The target was RPABC1, a subunit shared by DNA-directed RNA polymerases I, II and III, here from a chytrid fungus (Chytridiomycetes).

Target sequence: MSSAMTPEEEEASRLYRIFKTLLEMVSDRGYQVSQAQSGQSLEEFKQIYCPNGKPDRPNMSFIVKYPDERGGDELLVVFHDEKVGKEIIKMIFKRMEEMRYSRGILVFQKSLTSQAAQIVQEMQQTYHLELFKENELLVNITRHILVPAHEVMSDAEKKQLLQRYRLKEQQLPRIQLGDPIAKYYGLKRGQVVRIIRPSETAGKYVTYRLCW

The binder was a nanobody of 126 residues, numbered sequentially along the chain rather than by an antibody scheme.

Starting design: QVQLVESGGGLVQAGGSLRLSCAASGRTDDIVLMGWFRQAQGKEREFVATIFVAVGLTYYTNSVKGRFTISRDDATNTVYLQMNSLKPEDTAIYYCAAETIDNVKGYPSADSFDYWGQGTQVTVSS

In silico complex, binder last:
């Protein structure tokens, strides 16, 4: 039996996938995600965020927090459903300043104006705002079998790695800031990821990349 | 509800190059992965290359790494396979394939792709 969905039902289903990917992403970064959010069904999602059958993207925005033993830092996630202009960017930064969020994620449907994009770049030293287009989040690429496991190393782990192998930082192979995996984990310059691949001879094969 | 049309196949001498194209139409916003498979006479269809269309992440089978490049034009729904340094072993029918958000299975086999083109013949003479 064919279950033809309406355009609104298809949009809601796509946004649910995007929302789930985002929750997985922030959880993979170490932020706390509630059981209510992580266990949410499509129907529960629609009741909360699509009250008239139409998604309400701004209402999908949320905050997640690191555990207190890891500093308790908070991350603001904002959804916006139109072309993002400078006024929206200024509003996000104002909220980040007032609430003392050091990081934000903006999920946008269409595009940013050149002015909006420029403001994000100019403020990067003060407030780190990450930008994701909705279609980039339709699936969690790190869960795809083609993508090997990546583990972000702490500064202490990085230091131990370099000491153990008598390496200087610049001797590590690189992962670019723009790499989709670097973007997924929100890597900054100087962070190192451990990459674990299957090996025919050893069972596992571990490499390291410096984000630059 | 996705249609795929390949073009660019043909006859080429060993060491030569070809560029395959695959135009997607229909519900293209649902496409997550596009790729190329090939089938030599008497053999099973095998994975060649794939691209995550939104983020541009690519993967290749080992025998084509460094020789083949998959790419997508962001302005269109067209994926390309640039095939350089062709060998007689590359002779096959090349199929474009797409995986959509409703059926993501997450591994590079023919069973994981929902939509297929009709194929284009590539013949590499020695």
């Amino acid at each position: 039996m064919s279950s033809a969905m309406t355009p609104e039902e298809e949009e809601a289903s796509r946004l649910y996938r995007i929302f789930k990917t985002l929750l997985e992403m922030v959880s993979d970064r170490g932020y706390q995600v509630s059981q209510a959010q992580s266990g949410q069904s499509l129907e529960e999602f629609k009741q909360i965020y699509c009250p008239n059958g139409k998604p309400d993207r701004p209402n999908m925005s949320f905050i997640v927090k690191y555990p207190d033993e890891r500093g308790g830092d908070e991350l603001l996630v904002v959804f916006h459903d139109e072309k993002v202009g400078k006024e929206i960017i200024k509003m996000i930064f104002k909220r980040m300043e007032e609430m003392r969020y050091s990081r934000g994620i903006l999920v946008f449907q269409k595009s940013l104006t050149s002015q909006a994009a420029q403001i994000v770049q100019e403020m990067q030293q003060t407030y780190h705002l990450e930008l994701f287009k909705e279609n980039e989040l339709l699936v969690n690429i790190t869960r795809h079998i083609l993508v090997p496991a990546h583990e972000v190393m702490s500064d202490a782990e990085k230091k131990q790695l370099l000491q153990r192998y008598r390496l200087k930082e610049q001797q590590l192979p690189r992962i670019q800031l723009g790499d989709p995996i670097a973007k997924y984990y929100g890597l900054k310059r100087g962070q190192v990821v451990r990459i674990i691949r299957p090996s025919e001879t050893a069972g596992k094969y571990v490499t390291y990349r410096l984000c630059w | 509800q996705v249609q795929l049309v390949e073009s660019g196949g043909g006859l080429v001498q060993a060491g030569g190059s070809l560029r395959l194209s695959c135009a997607a139409s229909g519900r293209t916003d649902d496409i997550v992965l596009m790729g190329w498979f090939r089938q030599a006479q008497g053999k099973e269809r095998e994975f060649v290359a794939t691209i995550f269309v939104a983020v541009g992440l690519t993967y290749y089978t080992n025998s084509v790494k460094g020789r083949f490049t998959i790419s997508r034009d962001d302005a269109t729904n067209t994926v390309y396979l640039q095939m350089n340094s062709l060998k007689p072993e590359d002779t096959a029918i090349y199929y474009c394939a797409a995986e959509t958000i409703d059926n993501v299975k997450g591994y590079p086999s023919a069973d994981s792709f929902d939509y297929w083109g009709q194929g284009t013949q590539v013949t590499v003479s020695s």

The site on the target centred on a stretch from N135 to V147, where helical residues and loops presented a largely hydrophobic surface. P180 and I181 lay to one side, and the charged E10, R14 and R17 to another. In the starting design, the binder's CDR1 and CDR3 formed salt bridges with those charged residues, while CDR2 and CDR3 covered much of the hydrophobic stretch. Nothing here was measured in the laboratory: every structure and every effect on binding was a model's prediction.

Trial 1 made the edit F113Y in CDR3. All told, this variant was predicted to bind the target about as well as the starting design. Neither phenylalanine nor tyrosine kept up any contact with the target, so the added hydroxyl had no partner there. The salt bridge from the binder's D102 to the target's R17 disappeared without apparent cost. The edit was not kept.

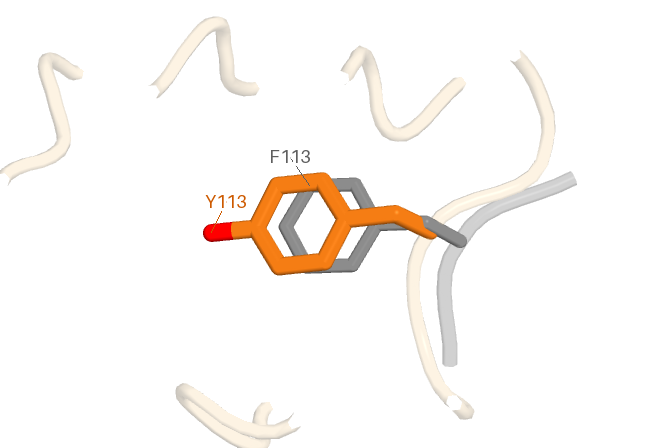
F113Y, with no target residue near enough to draw; in the close-ups, the old side chain is gray, the new one orange and target residues blue. Each close-up shows one of several predicted models, with close polar atoms joined by dashes; the text follows the consensus of the predictions, so the two can differ.

Trial 2 combined A54E in CDR2 with P108A in CDR3. If tested, the pair would be expected to fall behind the best design so far. Glutamate at 54 rested against the target's N135, as alanine had. Proline at 108 had lain against the target's L146, whereas alanine only grazed I145. A new hydrogen bond from the binder's E99 to the target's H144 evidently did not compensate. The lost proline packing may have been responsible, but so might an acid placed near the target's E136. Both edits were dropped.

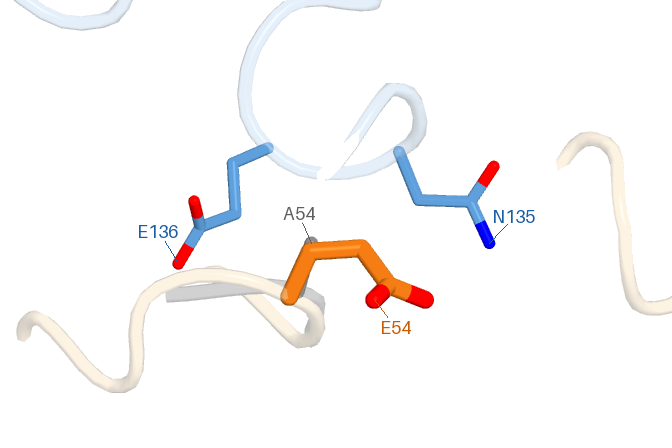
A54E beside the target's N135 and E136.

Trial 3 tried L33Q in CDR1. Placed in the best design so far, it shifted predicted binding sharply for the worse. Leucine had only brushed the target's H144, and with glutamine the complex could not be modelled reliably, leaving no new contacts to interpret. Possibly a polar amide was poorly accommodated among the binder's own loops, but so slight an original contact did not explain so large a loss. Leucine stayed.

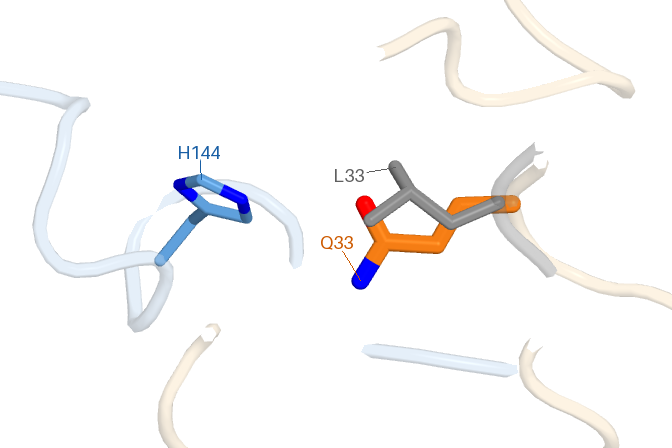
L33Q near the target's H144.

Trial 4 paired Y59F in CDR2 with I101E in CDR3. Overall, this variant was computed to bind more weakly. Phenylalanine still lay against the target's L146 and V147 but lacked the hydroxyl that had hydrogen-bonded to the L146 backbone. Isoleucine at 101 had nestled against the target's R17 and L138 and made a backbone hydrogen bond to R17. Glutamate hardly reached R17, despite their opposite charges, and the binder's D102 also lost its salt bridge. Some extra CDR2 packing appeared, but the losses around 101 plausibly outweighed it, although the edits were not separated. Neither was kept.

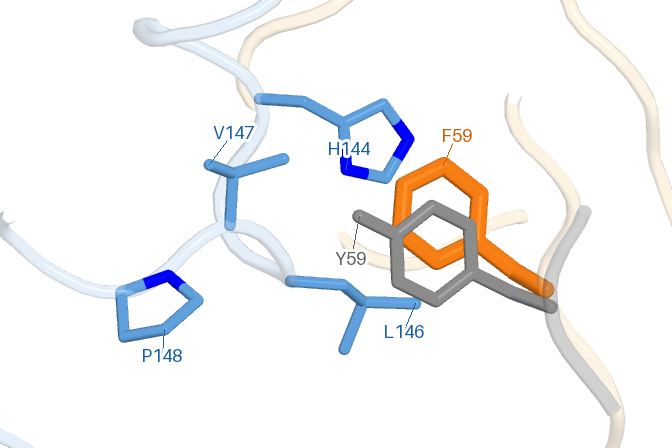
Y59F with the target's H144, L146, V147 and P148.

Trial 5 introduced D30Q in CDR1 and V104Y in CDR3. In a test, this design would be expected to come out far ahead of the best design so far. Position 30 gave up its salt bridge with the target's R14, keeping only a glancing contact with E10. At 104, valine had scarcely met the target's V139, while tyrosine lay against V139 and H144 and hydrogen-bonded to the N140 backbone. The binder's F47 and F52 also gained packing, against L146 and V139 respectively. A large ring with a polar tip suited a hydrophobic surface with accessible backbone, making V104Y the likelier contributor, though it was never tried alone. Both edits were carried forward.

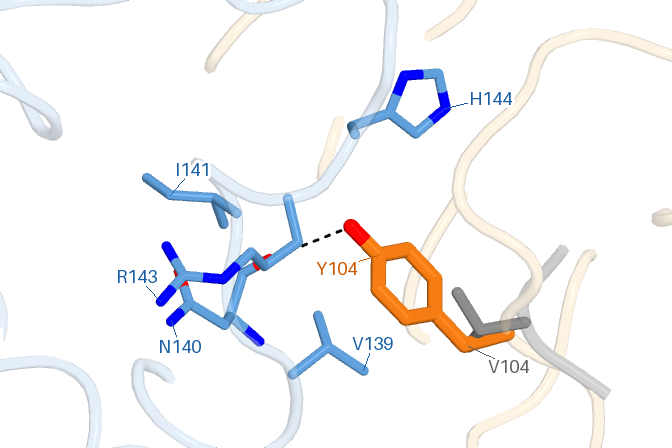
V104Y among the target's V139, N140, I141, R143 and H144.

Trial 6 brought together Y59L and F113Y. Added to the best design so far, they moved predicted binding in a favorable direction. Tyrosine at 59 had by then been touching the target's L146 and V147 without its earlier hydrogen bond. Leucine kept that packing and reached H144 too, while the binder's Y104 traded its packing against H144 for a hydrogen bond to that residue's backbone. Position 113 again stayed clear of the target. Since F113Y alone had made no difference earlier, the gain probably came from a better fit of the branched leucine. Both edits were retained.

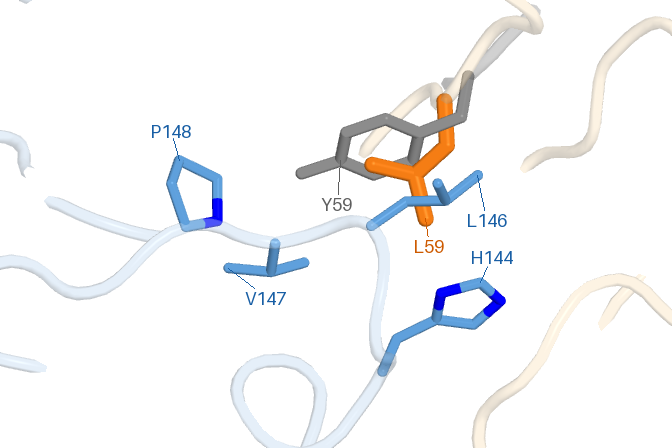
Y59L with the target's H144, L146, V147 and P148.

Trial 7 made the edit Y107E in CDR3. On balance, the variant was predicted to bind the target more strongly. Tyrosine had leaned on the target's I145, whereas glutamate only skimmed H144 and I145. The contacts did not explain the gain, since packing was lost and no salt bridge replaced it. Perhaps a polar side chain simply sat more comfortably at this edge of the interface. This became the best design so far.

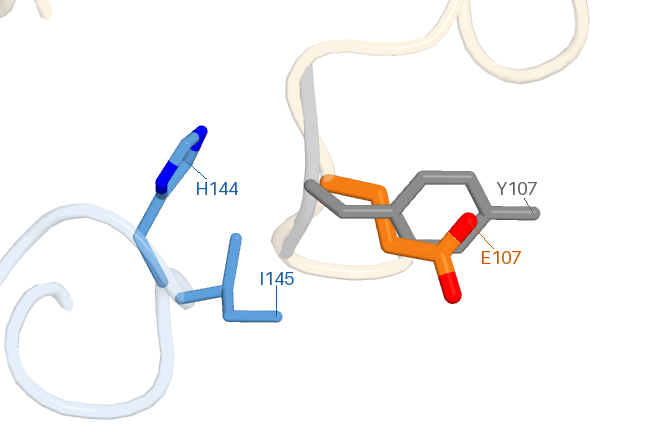
Y107E next to the target's H144 and I145.

Trial 8 tried D102S in CDR3. If tested, it would be expected to finish about level with the best design so far. Aspartate had formed a salt bridge with the target's R17, which serine only just reached. Exposed charge pairs often contribute little because water solvates both partners well, and that may have been the case here. Aspartate was retained.

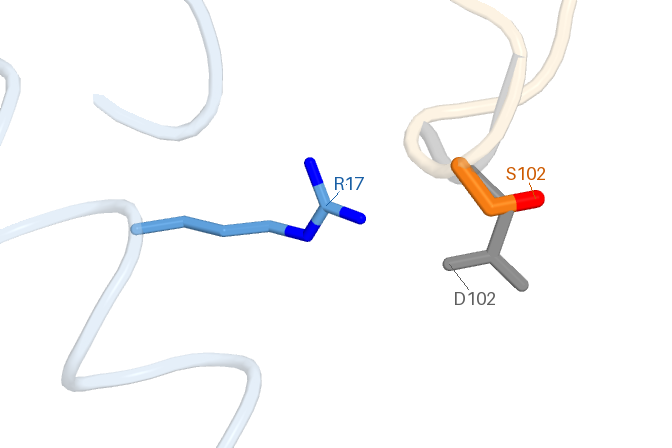
D102S near the target's R17.

Trial 9 returned to CDR1 with L33A. In the best design so far, this edit left predicted binding roughly where it was. The faint contact with the target's H144 vanished, and the binder's L57, Y104 and P108 each lost some contact, with little consequence. Taken with L33Q, this suggested that position 33 did not need leucine's bulk, and that glutamine's polarity had been the difficulty. The edit was not adopted.

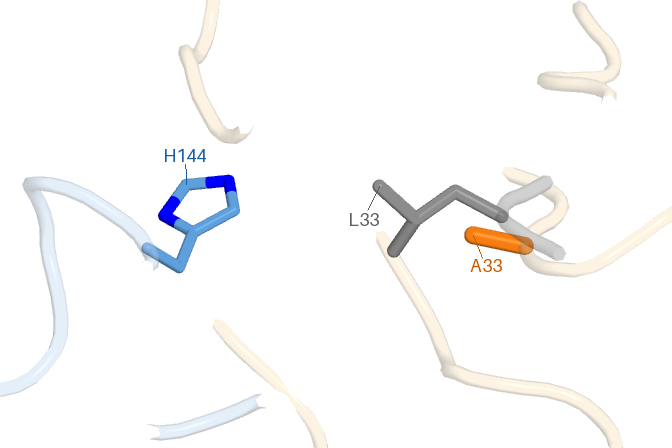
L33A near the target's H144.

Trial 10 combined L57A and L59Y, both in CDR2. Taken together, they gave a variant predicted to bind more weakly. Leucine at 57 had spanned the target's I141, P180 and I181, but alanine reached only P180. Tyrosine at 59 held on to the target's L146 and V147 and lost H144. Each edit thinned the packing, so either could have contributed, and both were discarded.

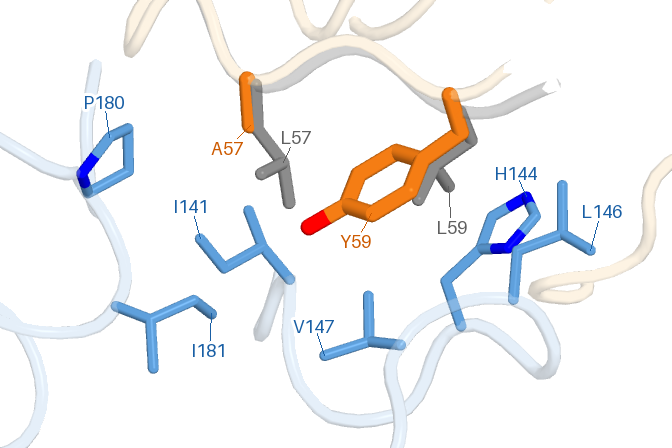
L59Y and L57A with the target's I141, H144, L146, V147, P180 and I181.

Trial 11 exchanged two CDR2 side chains, with F52L and L59F. Put to a test, this pair would be expected to trail the best design so far. Phenylalanine at 52 had covered the target's V139, I141 and H144, whereas leucine met only I141. Phenylalanine at 59 kept the same partners as leucine. Nearby, the binder's V55 lost I141, and L57 lost P180 and I181. The contacts pointed toward a need for the broad ring at 52, although a ring at 59 might also have displaced the loop. Neither edit was kept.

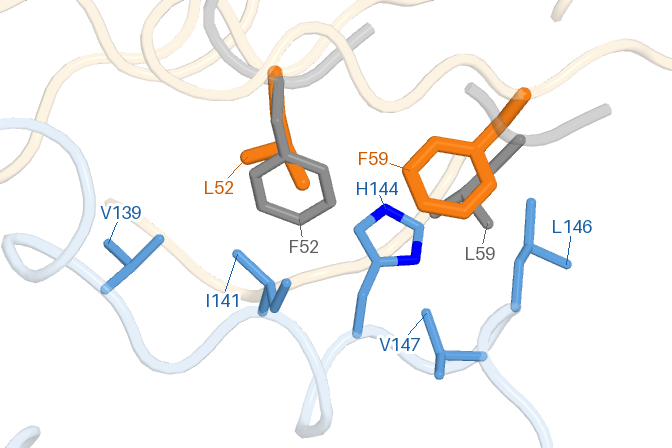
L59F and F52L with the target's V139, I141, H144, L146 and V147.

Trial 12 made two CDR3 edits, I101V and E107D. Placed in the best design so far, they left computed binding essentially unchanged. Valine still lay against the target's R17 and L138, though without the backbone hydrogen bond, and aspartate skimmed H144 and I145 as glutamate had. Each side chain was shorter but chemically similar, which seemed to be sufficient. The best design so far stood.

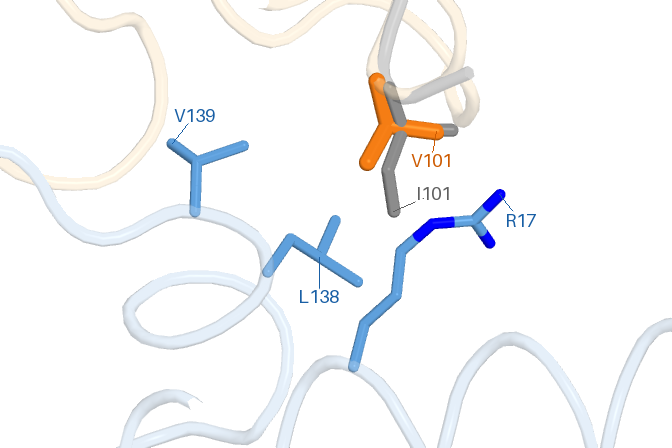
I101V with the target's R17, L138 and V139.

Trial 13 tried L59Y alone. All told, this variant was predicted to bind the target more weakly. Tyrosine again kept the target's L146 and V147 but missed H144, while the binder's L57 lost I141 and P108 lost H144. This isolated a preference for leucine over tyrosine at 59, perhaps because the larger ring kept its neighbours from settling. It supported the reading of trial 6 and showed that L59Y could have accounted for the loss in trial 10. Leucine remained.

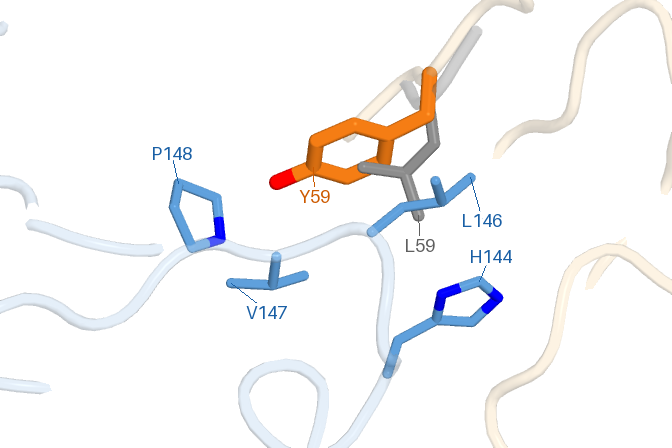
L59Y with the target's H144, L146, V147 and P148.

Trial 14 paired L57V in CDR2 with P108Q in CDR3. If tested, this design would be expected to land far behind the best design so far. Valine at 57 touched the target's P180 but no longer I141 or I181. Proline at 108 had fitted against the target's H144, I145 and L146, all of which glutamine merely grazed. A flexible, polar side chain was probably a poor substitute for a compact nonpolar ring, but the two losses could not be separated. Both edits were dropped.

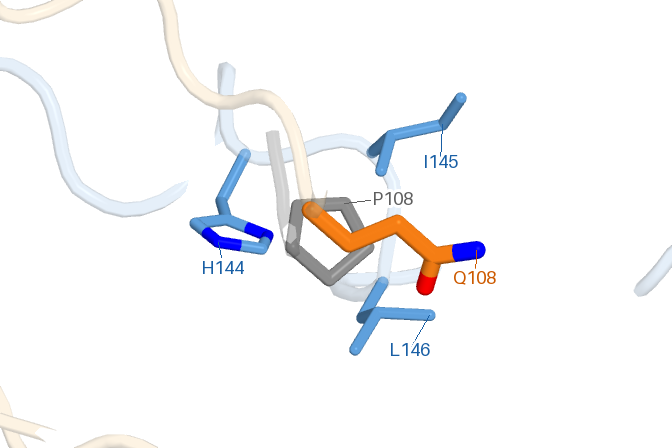
P108Q beside the target's H144, I145 and L146.

Trial 15 combined V55T in CDR2 with D102E in CDR3. Set into the best design so far, they made little difference to predicted binding. Threonine, similar in shape to valine, kept the contacts with the target's E136, I141 and P180. Glutamate at 102 lost the salt bridge and only brushed the target's R17, echoing the tolerance seen with serine. Hydrogen bonds from the binder's I101 and Y104 also lapsed, as did P108's contact with H144, without evident cost. The edits were not adopted.

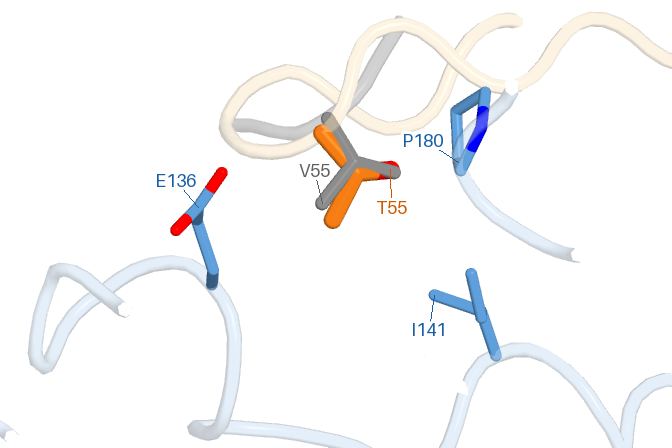
V55T with the target's E136, I141 and P180.

The best design overall was the one from trial 7, carrying D30Q, Y59L, V104Y, Y107E and F113Y. It was predicted to bind far better than the starting design, and its interface was modelled with confidence.

Final design: QVQLVESGGGLVQAGGSLRLSCAASGRTDQIVLMGWFRQAQGKEREFVATIFVAVGLTLYTNSVKGRFTISRDDATNTVYLQMNSLKPEDTAIYYCAAETIDNYKGEPSADSYDYWGQGTQVTVSS

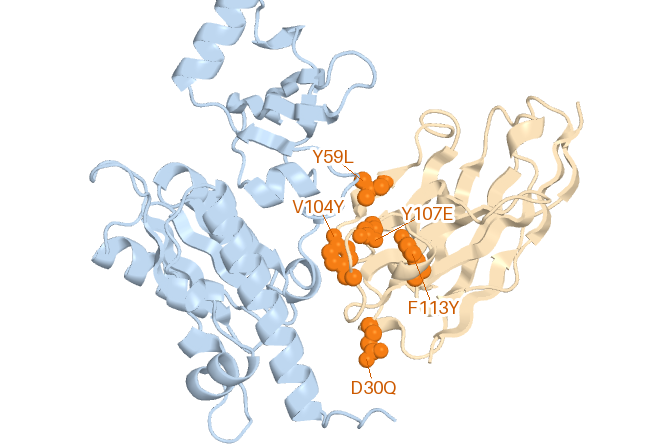
The whole final complex, with the target pale blue, the binder pale orange and the side chains that differ from the start shown as orange spheres.

The predictions favored a binder that closely covered the target's hydrophobic surface from L138 to V147 and reached P180 and I181. In CDR2, that meant a broad ring at 52, a small branched residue at 55, leucine's reach at 57, and leucine rather than tyrosine at 59. In CDR3, it meant a branched nonpolar residue at 101, tyrosine at 104, an acid in preference to tyrosine at 107, and proline at 108. Apart from those at 59 and 107, these preferences rested on paired edits and were less certain. Salt bridges to the target's R14 and R17 appeared dispensable. The predictions argued against glutamine at 33 and, more tentatively, against acids at 54 or 101, shortening 52 or 57, and replacing the proline at 108.